User: This nanobody is designed against a globin domain-containing protein from a Xanthomonadales bacterium. How does it sit?

Target: MNPEQITRLRRGFALLAADADGFARRFYDELFRIAPDARGLFTVDMALQRTKFVTMMASLVDMLDSASQSDVAARELGERHVGYGVRESDYDAVGTALLICLRHRLGEEWDESMETAWATFYGELAEAMIDGAEQA

Starting nanobody: QVQLQESGGGLVQAGGSLRLSCAASGSSVKYYSFDWDRQAPGKQRELVATIRRFGRKKYADSVKGRFTISRDNAKNTVYLQMNSLKPEDTAVYYCNAEGYFEGGGSYEYWGQGTQVTVSS

This is the structural model for those sequences.
Amino acid sequence: MNPEQITRLRRGFALLAADADGFARRFYDELFRIAPDARGLFTVDMALQRTKFVTMMASLVDMLDSASQSDVAARELGERHVGYGVRESDYDAVGTALLICLRHRLGEEWDESMETAWATFYGELAEAMIDGAEQA
Amino acid sequence: QVQLQESGGGLVQAGGSLRLSCAASGSSVKYYSFDWDRQAPGKQRELVATIRRFGRKKYADSVKGRFTISRDNAKNTVYLQMNSLKPEDTAVYYCNAEGYFEGGGSYEYWGQGTQVTVSS
Repeated sequence: MNPEQITRLRRGFALLAADADGFARRFYDELFRIAPDARGLFTVDMALQRTKFVTMMASLVDMLDSASQSDVAARELGERHVGYGVRESDYDAVGTALLICLRHRLGEEWDESMETAWATFYGELAEAMIDGAEQA
Repeated sequence: QVQLQESGGGLVQAGGSLRLSCAASGSSVKYYSFDWDRQAPGKQRELVATIRRFGRKKYADSVKGRFTISRDNAKNTVYLQMNSLKPEDTAVYYCNAEGYFEGGGSYEYWGQGTQVTVSS
């Protein structure tokens, strides 16, 4: 990601963070609407799961200045998901749900540059996670 | 509504190269998943290469290291670079696109195909 994209992404995260739990709730609602089979991957307390999601996103956004730290963190995240039955198509569904929820949350702030920044961020994250899972 | 048109096929000597294009029209296919499939006469259709919605690429074992899928969103086009072609690569090549839509479900779109013939 370039510096302009990082700036756009951090702006978007600041806007969603104003009600991060509300955003996470809508994210999981969208994910399970798009990919109902993914619901079986989340059999524990969803309030805890939403907190983990928000915390992970904040950490990844913090690391955007360091491509090497971002890549390491993403690969480790992918390794932790080995054995959960996560398929590559699940990553597409996650990215789709994320972009849908961001578009709704950001409203007038959502434009082509914001969409491109978030899609690039997610594409790099997902690729690193899948590579990490395959190497585990 | 998306329409796909393949081009760039033709006759080539073994060891040669071709670049196939899959041009989309009607709507932007930004963030669609794309496949290149091929079918030789009397054989089943074979998945050759994939570029996923967010950029991950996959290849059939028979083409790894020789073929490269890529995307140019500004041109609304997906490419298949085919190097070190073999007679076994002779087939009609099809592009296929799949997108997710808000409101659920997905659509799948197919091109008409382009013939690739590799002579020995």

Model: Nothing here is measured in a lab; structures and outcomes alike are computed predictions. Numbering is sequential along each chain, not by an antibody scheme.

The nanobody lies on a helical, largely acidic surface. In CDR2, Phe54 rests against the target's Asp92, Gly95, Leu99 and Tyr122, and Arg53 hydrogen-bonds to its Thr96. Arg52 forms a salt bridge with target Asp92, Lys58 with Glu88, and Arg56 with Glu88, Asp131 and Glu134. CDR1's Tyr31 meets target Glu115 and Ala119. In CDR3, Tyr100 touches target Ile34, while Glu102 reaches target Ile100, Arg103 and His104. This design is the first baseline.

User: Does glycine in place of Phe54, with arginine in place of Lys58, leave predicted affinity intact?

Model: No, it drops sharply, and the variant has no reliable pose. Arginine keeps the charge that pairs with target Glu88, so the missing ring is the likelier cause.

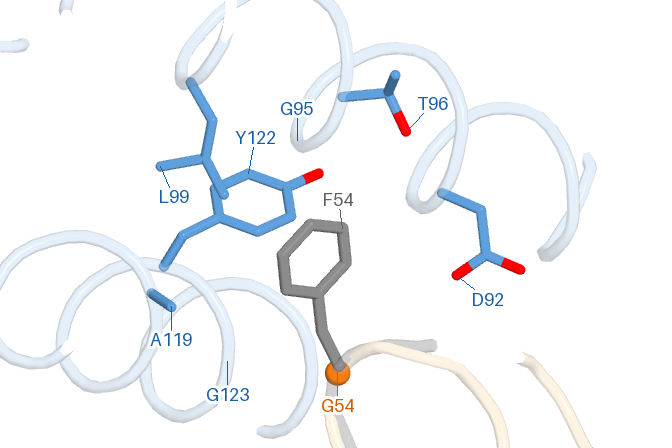
Glycine at 54 overlaid on the baseline pose near target Leu99 and Tyr122, with the old side chain gray, the new residue orange and the target blue. The close-ups each come from a single predicted structure, whose polar contacts are dashed; the text counts only contacts that most of the models share.

User: Does alanine in place of Tyr100, with arginine in place of Gly103, improve predicted binding?

Model: No, it is on a par, and the baseline stays. Ala100 loses target Ile34, but the binder's Phe101 moves onto Ile34 and Thr96, perhaps compensating. The new arginine only grazes the target, and Glu102 loses target Ile100 and His104.

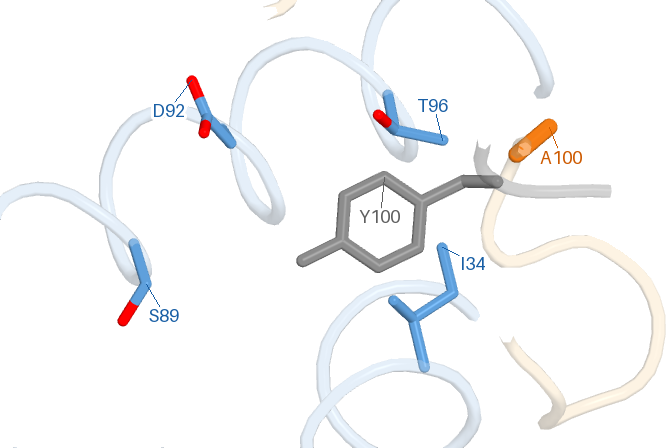
Alanine at 100 near target Ile34 and Thr96.

User: Should serine in place of Arg52, with arginine in place of Gly104, make the binder stick better?

Model: No, predicted binding stays roughly level, so neither is kept. The bridge to target Asp92 disappears and Arg104 makes no lasting contact. Arg53 trades target Thr96 for a bridge to Glu115, which may offset the loss.

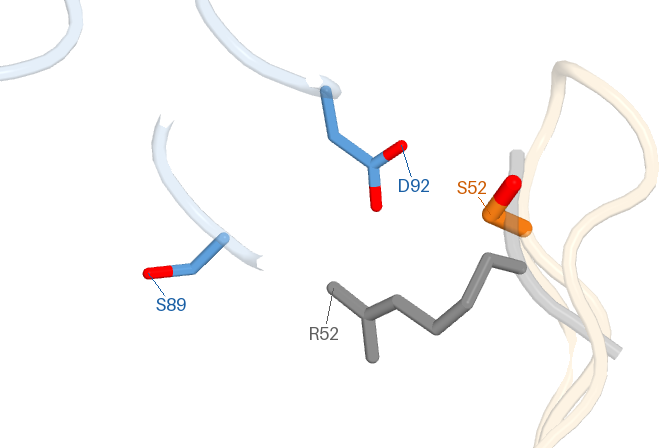
Serine at 52 near target Ser89 and Asp92.

User: Does valine in place of Phe54, with aspartate in place of Tyr100, weaken or strengthen the modelled grip?

Model: It weakens it greatly, leaving no dependable pose. Valine has less reach than phenylalanine, and aspartate brings charge toward the target's nonpolar Ile34. Either could be responsible.

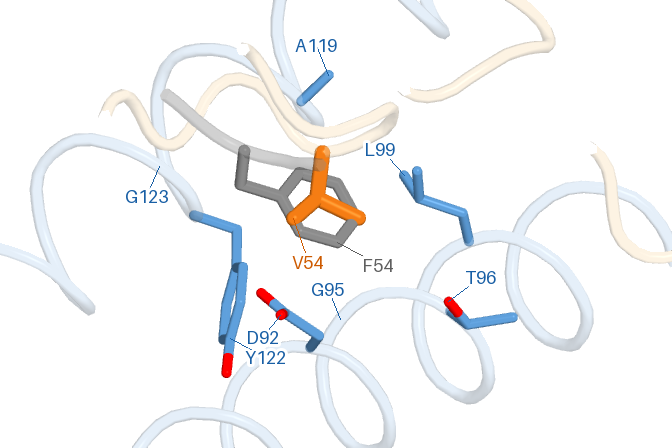
Valine at 54 near target Gly95, Leu99 and Tyr122.

User: Claim: with valine in place of Tyr31 and serine in place of Arg56, predicted binding about equals the baseline's. True or false?

Model: False; it is far worse, with no trustworthy pose. Serine cannot replace Arg56's bridges to the target's acidic cluster, a plausible cause, though Tyr31's ring goes too.

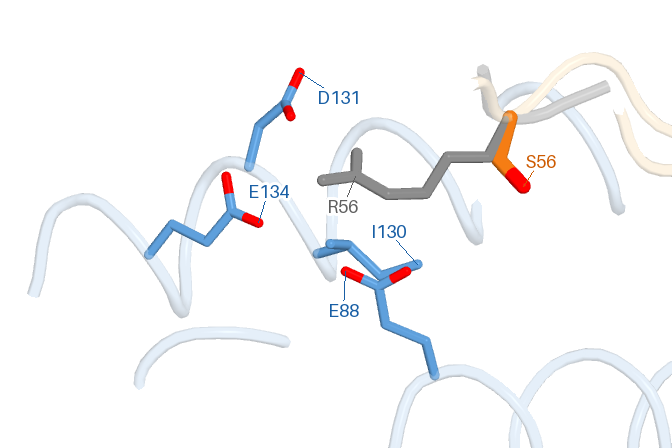
Serine at 56 overlaid on the baseline pose near target Glu88, Asp131 and Glu134.

User: Is threonine in place of Lys30, with serine in place of Phe54, predicted to strengthen or weaken binding?

Model: To weaken it severely, and the pose becomes uncertain. CDR1's Lys30 only brushes the target, so suspicion falls on the small, polar replacement for Phe54.

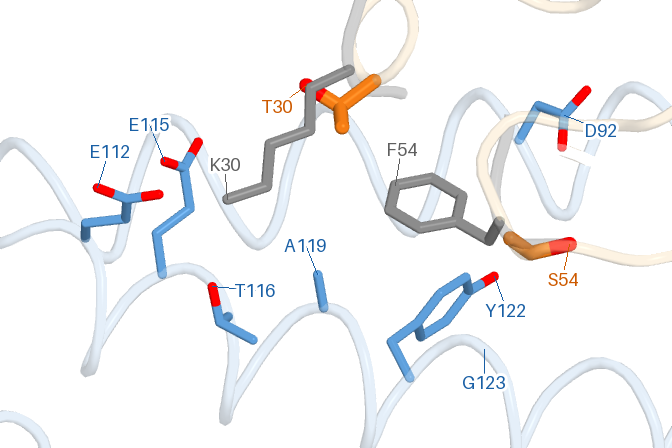
Threonine at 30 and serine at 54 overlaid on the baseline pose near target Glu115 and Tyr122.

User: Does predicted affinity survive asparagine in place of Tyr31, with serine in place of Phe54?

Model: No, it falls steeply, without a settled pose. Both aromatic contacts are removed, and the recurrence of Ser54 suggests that it suits its site poorly.

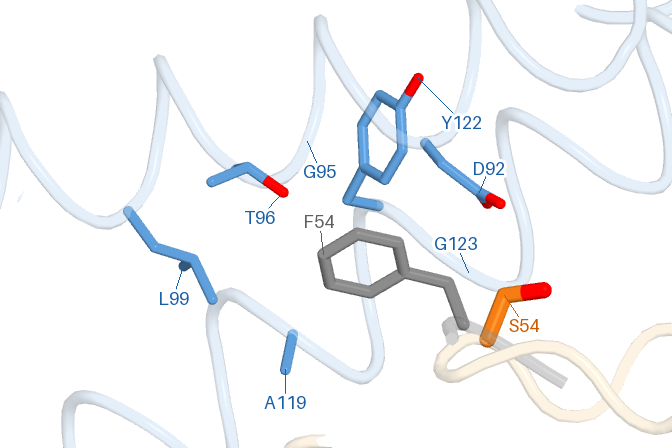
Serine at 54 overlaid on the baseline pose near target Leu99 and Tyr122.

User: Is predicted binding improved by lysine in place of Arg52 and tyrosine in place of Phe54?

Model: No, it declines heavily, and no clear pose emerges. Both changes are conservative, but position 52 has tolerated serine, so tyrosine's hydroxyl may lack room against the target helices.

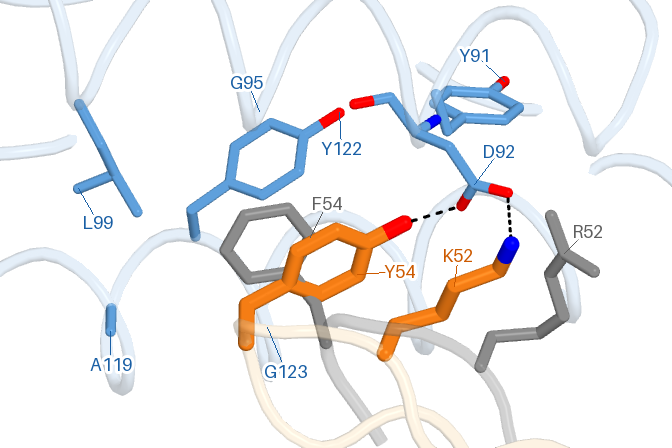
Lysine at 52 and tyrosine at 54 near target Asp92 and Tyr122.

User: Should arginine in place of Gly104, with alanine in place of Ser106, make it stick better?

Model: Yes, predicted binding improves, and this becomes the baseline. Neither new CDR3 residue holds the target, so the effect looks indirect, perhaps through loop shape or overall charge. Tyr100 gains packing against target Ile100, Glu102 against His104, and Lys58 against Glu88.

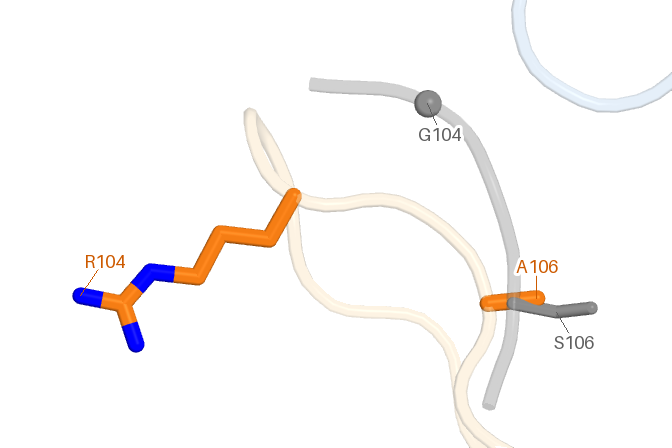
Arginine at 104 and alanine at 106, with the old binder overlaid on the new pose and no target residue close enough to draw.

User: What do lysine in place of Arg52 and asparagine in place of Phe54 do to the modelled grip?

Model: They weaken it drastically, with no reliable placement. Lysine could still pair with target Asp92, but a polar amide is probably a poor substitute for a ring lying against Leu99 and Ala119.

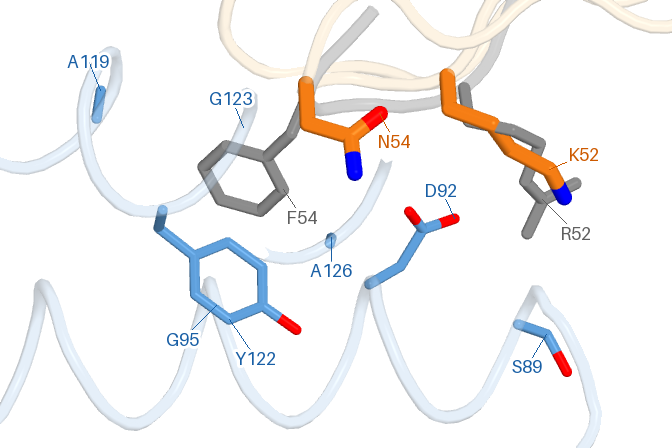
Lysine at 52 and asparagine at 54 overlaid on the baseline pose near target Asp92 and Tyr122.

User: Claim: lysine in place of Arg53, with phenylalanine in place of Tyr100, leaves predicted binding about equal. True or false?

Model: False; it is worse. Lys53 preserves the contacts with target Asp92 and Thr96. Phe100 lacks the hydroxyl that bonds to target Glu30 in this baseline, and it slides from Thr96 and Ile100 toward Asp92 and Ala93, which may explain the decline.

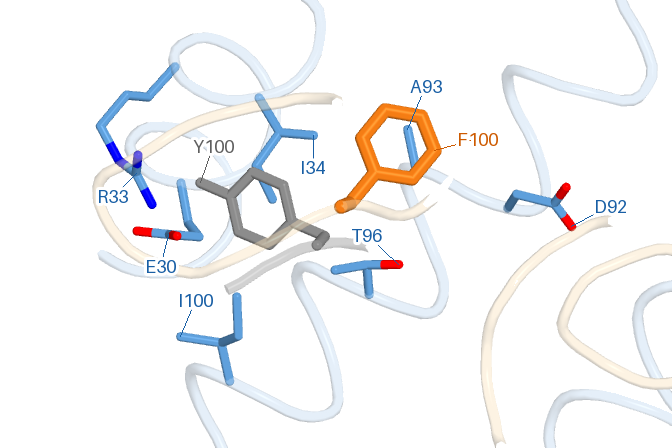
Phenylalanine at 100 near target Glu30, Ile34 and Asp92.

User: Is tryptophan in place of Phe54, with leucine in place of Glu102, predicted to strengthen or weaken binding?

Model: To weaken it greatly, with the pose left unresolved. Tryptophan may be too bulky, and leucine cannot make Glu102's polar links to target Arg103 and His104.

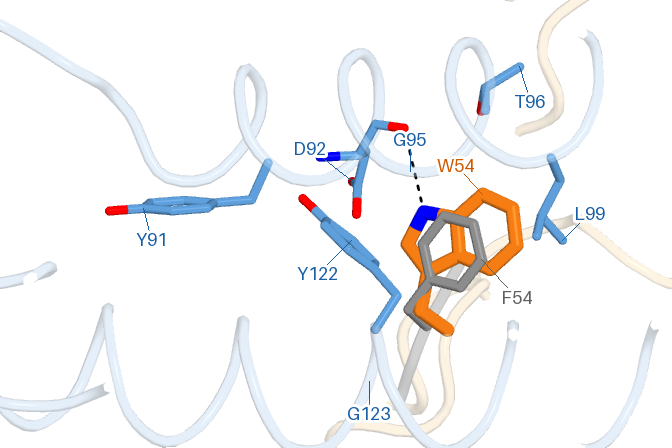
Tryptophan at 54 near target Gly95, Leu99 and Tyr122.

User: Does phenylalanine in place of Tyr100, with asparagine in place of Glu102, leave predicted affinity intact?

Model: No, it drops sharply. Phe100 again loses target Glu30, and the shorter, neutral Asn102 lets go of Ile100, Arg103 and His104. The fall exceeds that of the earlier Phe100 trial, suggesting Glu102 matters.

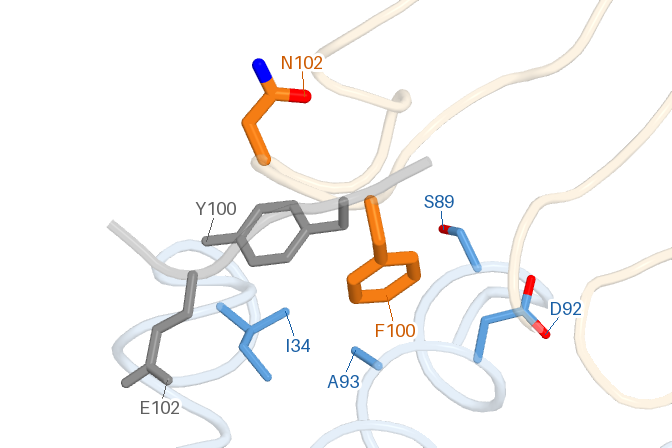
Phenylalanine at 100 and asparagine at 102 near target Ile34 and Asp92, with the old binder overlaid on the new pose.

User: Against the baseline, does lysine in place of Arg53, with leucine in place of Tyr100, improve predicted binding?

Model: No, it declines steeply. Leu100 retains only target Thr96, and Lys53 loses its hydrogen bond there. Since Lys53 with Phe100 costs less, leucine seems the poorer fit.

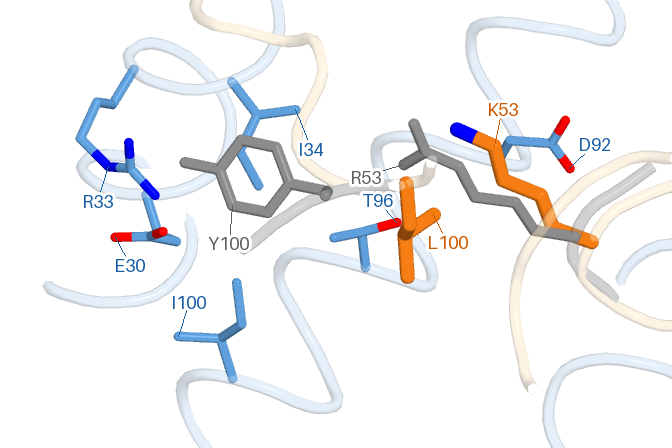
Lysine at 53 and leucine at 100 near target Ile34, Asp92 and Thr96.

User: Should valine in place of both Phe54 and Lys58 make it stick better?

Model: No, predicted binding is far worse, with no credible pose. The variant gives up both the central ring and a positive charge beside target Glu88, and their effects cannot be separated.

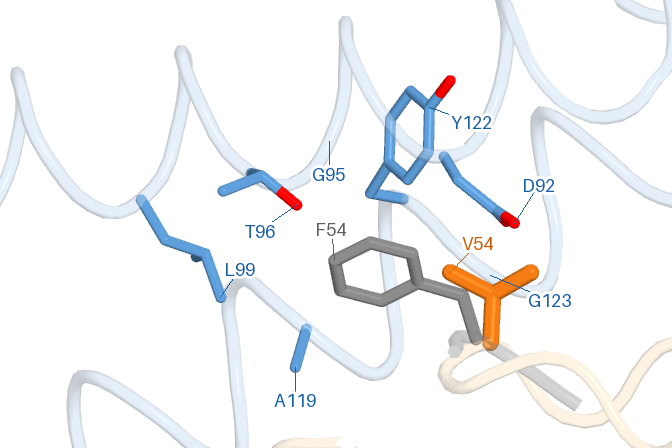
Valine at 54 overlaid on the baseline pose near target Leu99 and Tyr122.

User: Does aspartate in place of Tyr31, with alanine in place of Tyr107, weaken or strengthen the modelled grip?

Model: It strengthens it, and both mutations join the baseline. The local contacts hardly explain this: Asp31 gives up packing and sits near the like-charged target Glu115, while CDR3's position 107 has no stable contact before or after. The gain may come from Lys30 now bridging to Glu115, or from Tyr100 leaving target Ile100 for Ala35 and Asp92.

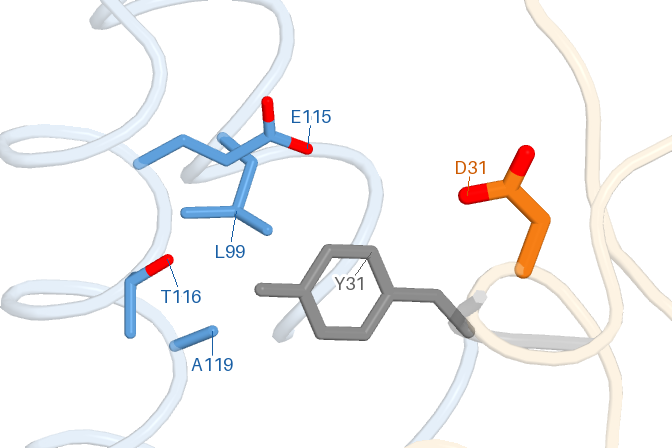
Aspartate at 31 near target Glu115 and Ala119.

User: Claim: arginine in place of Glu102, with aspartate in place of Gly105, leaves predicted binding about equal. True or false?

Model: False; it is far worse. Arg102 loses the links to target Ile100, Arg103 and His104 and merely skims Arg33, plausibly because its charge is reversed. Asp105 makes no lasting contact.

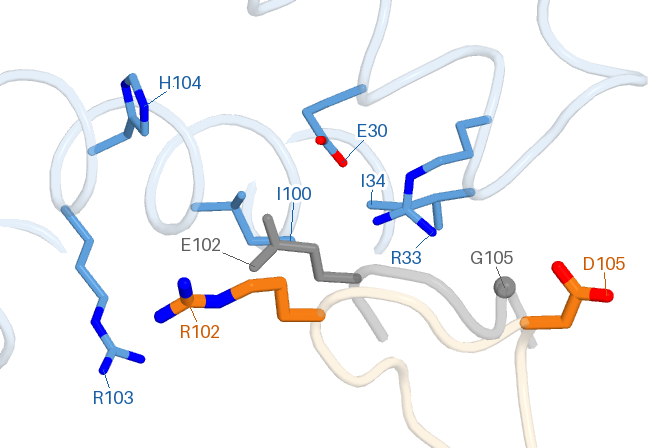
Arginine at 102 and aspartate at 105 near target Arg33, Arg103 and His104.

User: Is glutamine in place of Arg52, with threonine in place of Glu102, predicted to strengthen or weaken binding?

Model: To weaken it severely, leaving no firm pose. These neutral residues cannot form the salt bridges to target Asp92 and Arg103, and both losses may contribute.

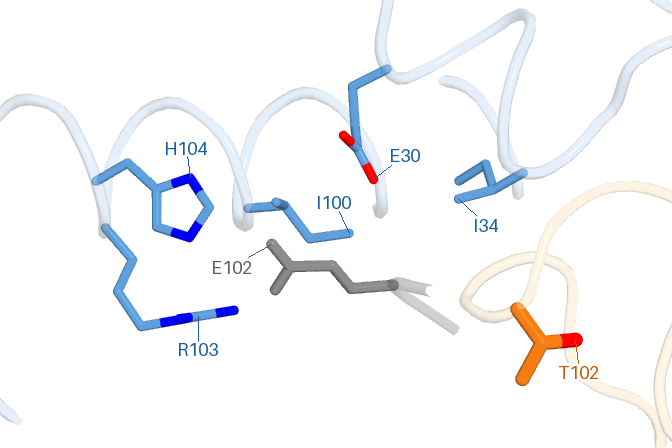
Threonine at 102 overlaid on the baseline pose near target Arg103 and His104.

User: Which design comes out best, and what does this target want?

Model: The best carries Asp31, Arg104, Ala106 and Ala107. It is predicted to bind far better than the start, with moderate confidence in its interface.

Final nanobody: QVQLQESGGGLVQAGGSLRLSCAASGSSVKDYSFDWDRQAPGKQRELVATIRRFGRKKYADSVKGRFTISRDNAKNTVYLQMNSLKPEDTAVYYCNAEGYFEGRGAAEYWGQGTQVTVSS

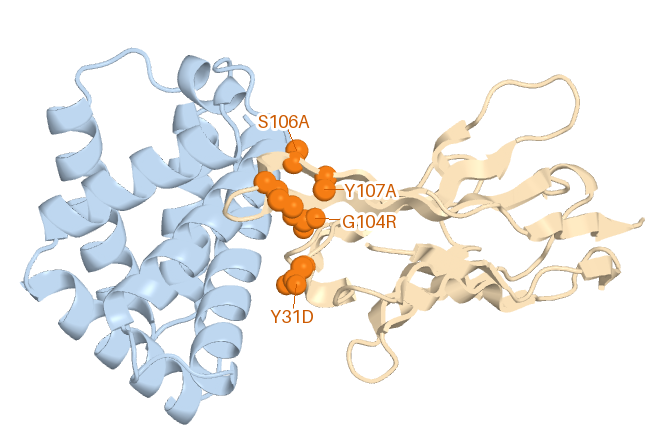
The final complex, with the target pale blue, the binder pale orange and the changed side chains as orange spheres.

The predictions favor phenylalanine at binder position 54, against target Gly95, Leu99, Ala119 and Tyr122. Every smaller, larger or more polar replacement fares far worse, though always alongside a second mutation. They also favor positive side chains facing the target's acids: Arg56 at the Glu88, Glu127, Asp131 and Glu134 cluster, supported by Lys58, Lys30 and the more negotiable Arg52.

In CDR3, they favor glutamate at 102, facing target Arg103 and His104, and tyrosine at 100 near target Ile34, although alanine passes in one trial where Phe101 steps in. The changes to avoid are replacing Phe54, neutralizing or reversing Glu102, and probably stripping Arg56's charge. The predicted gains come from paired mutations at the margins that leave these anchors in place.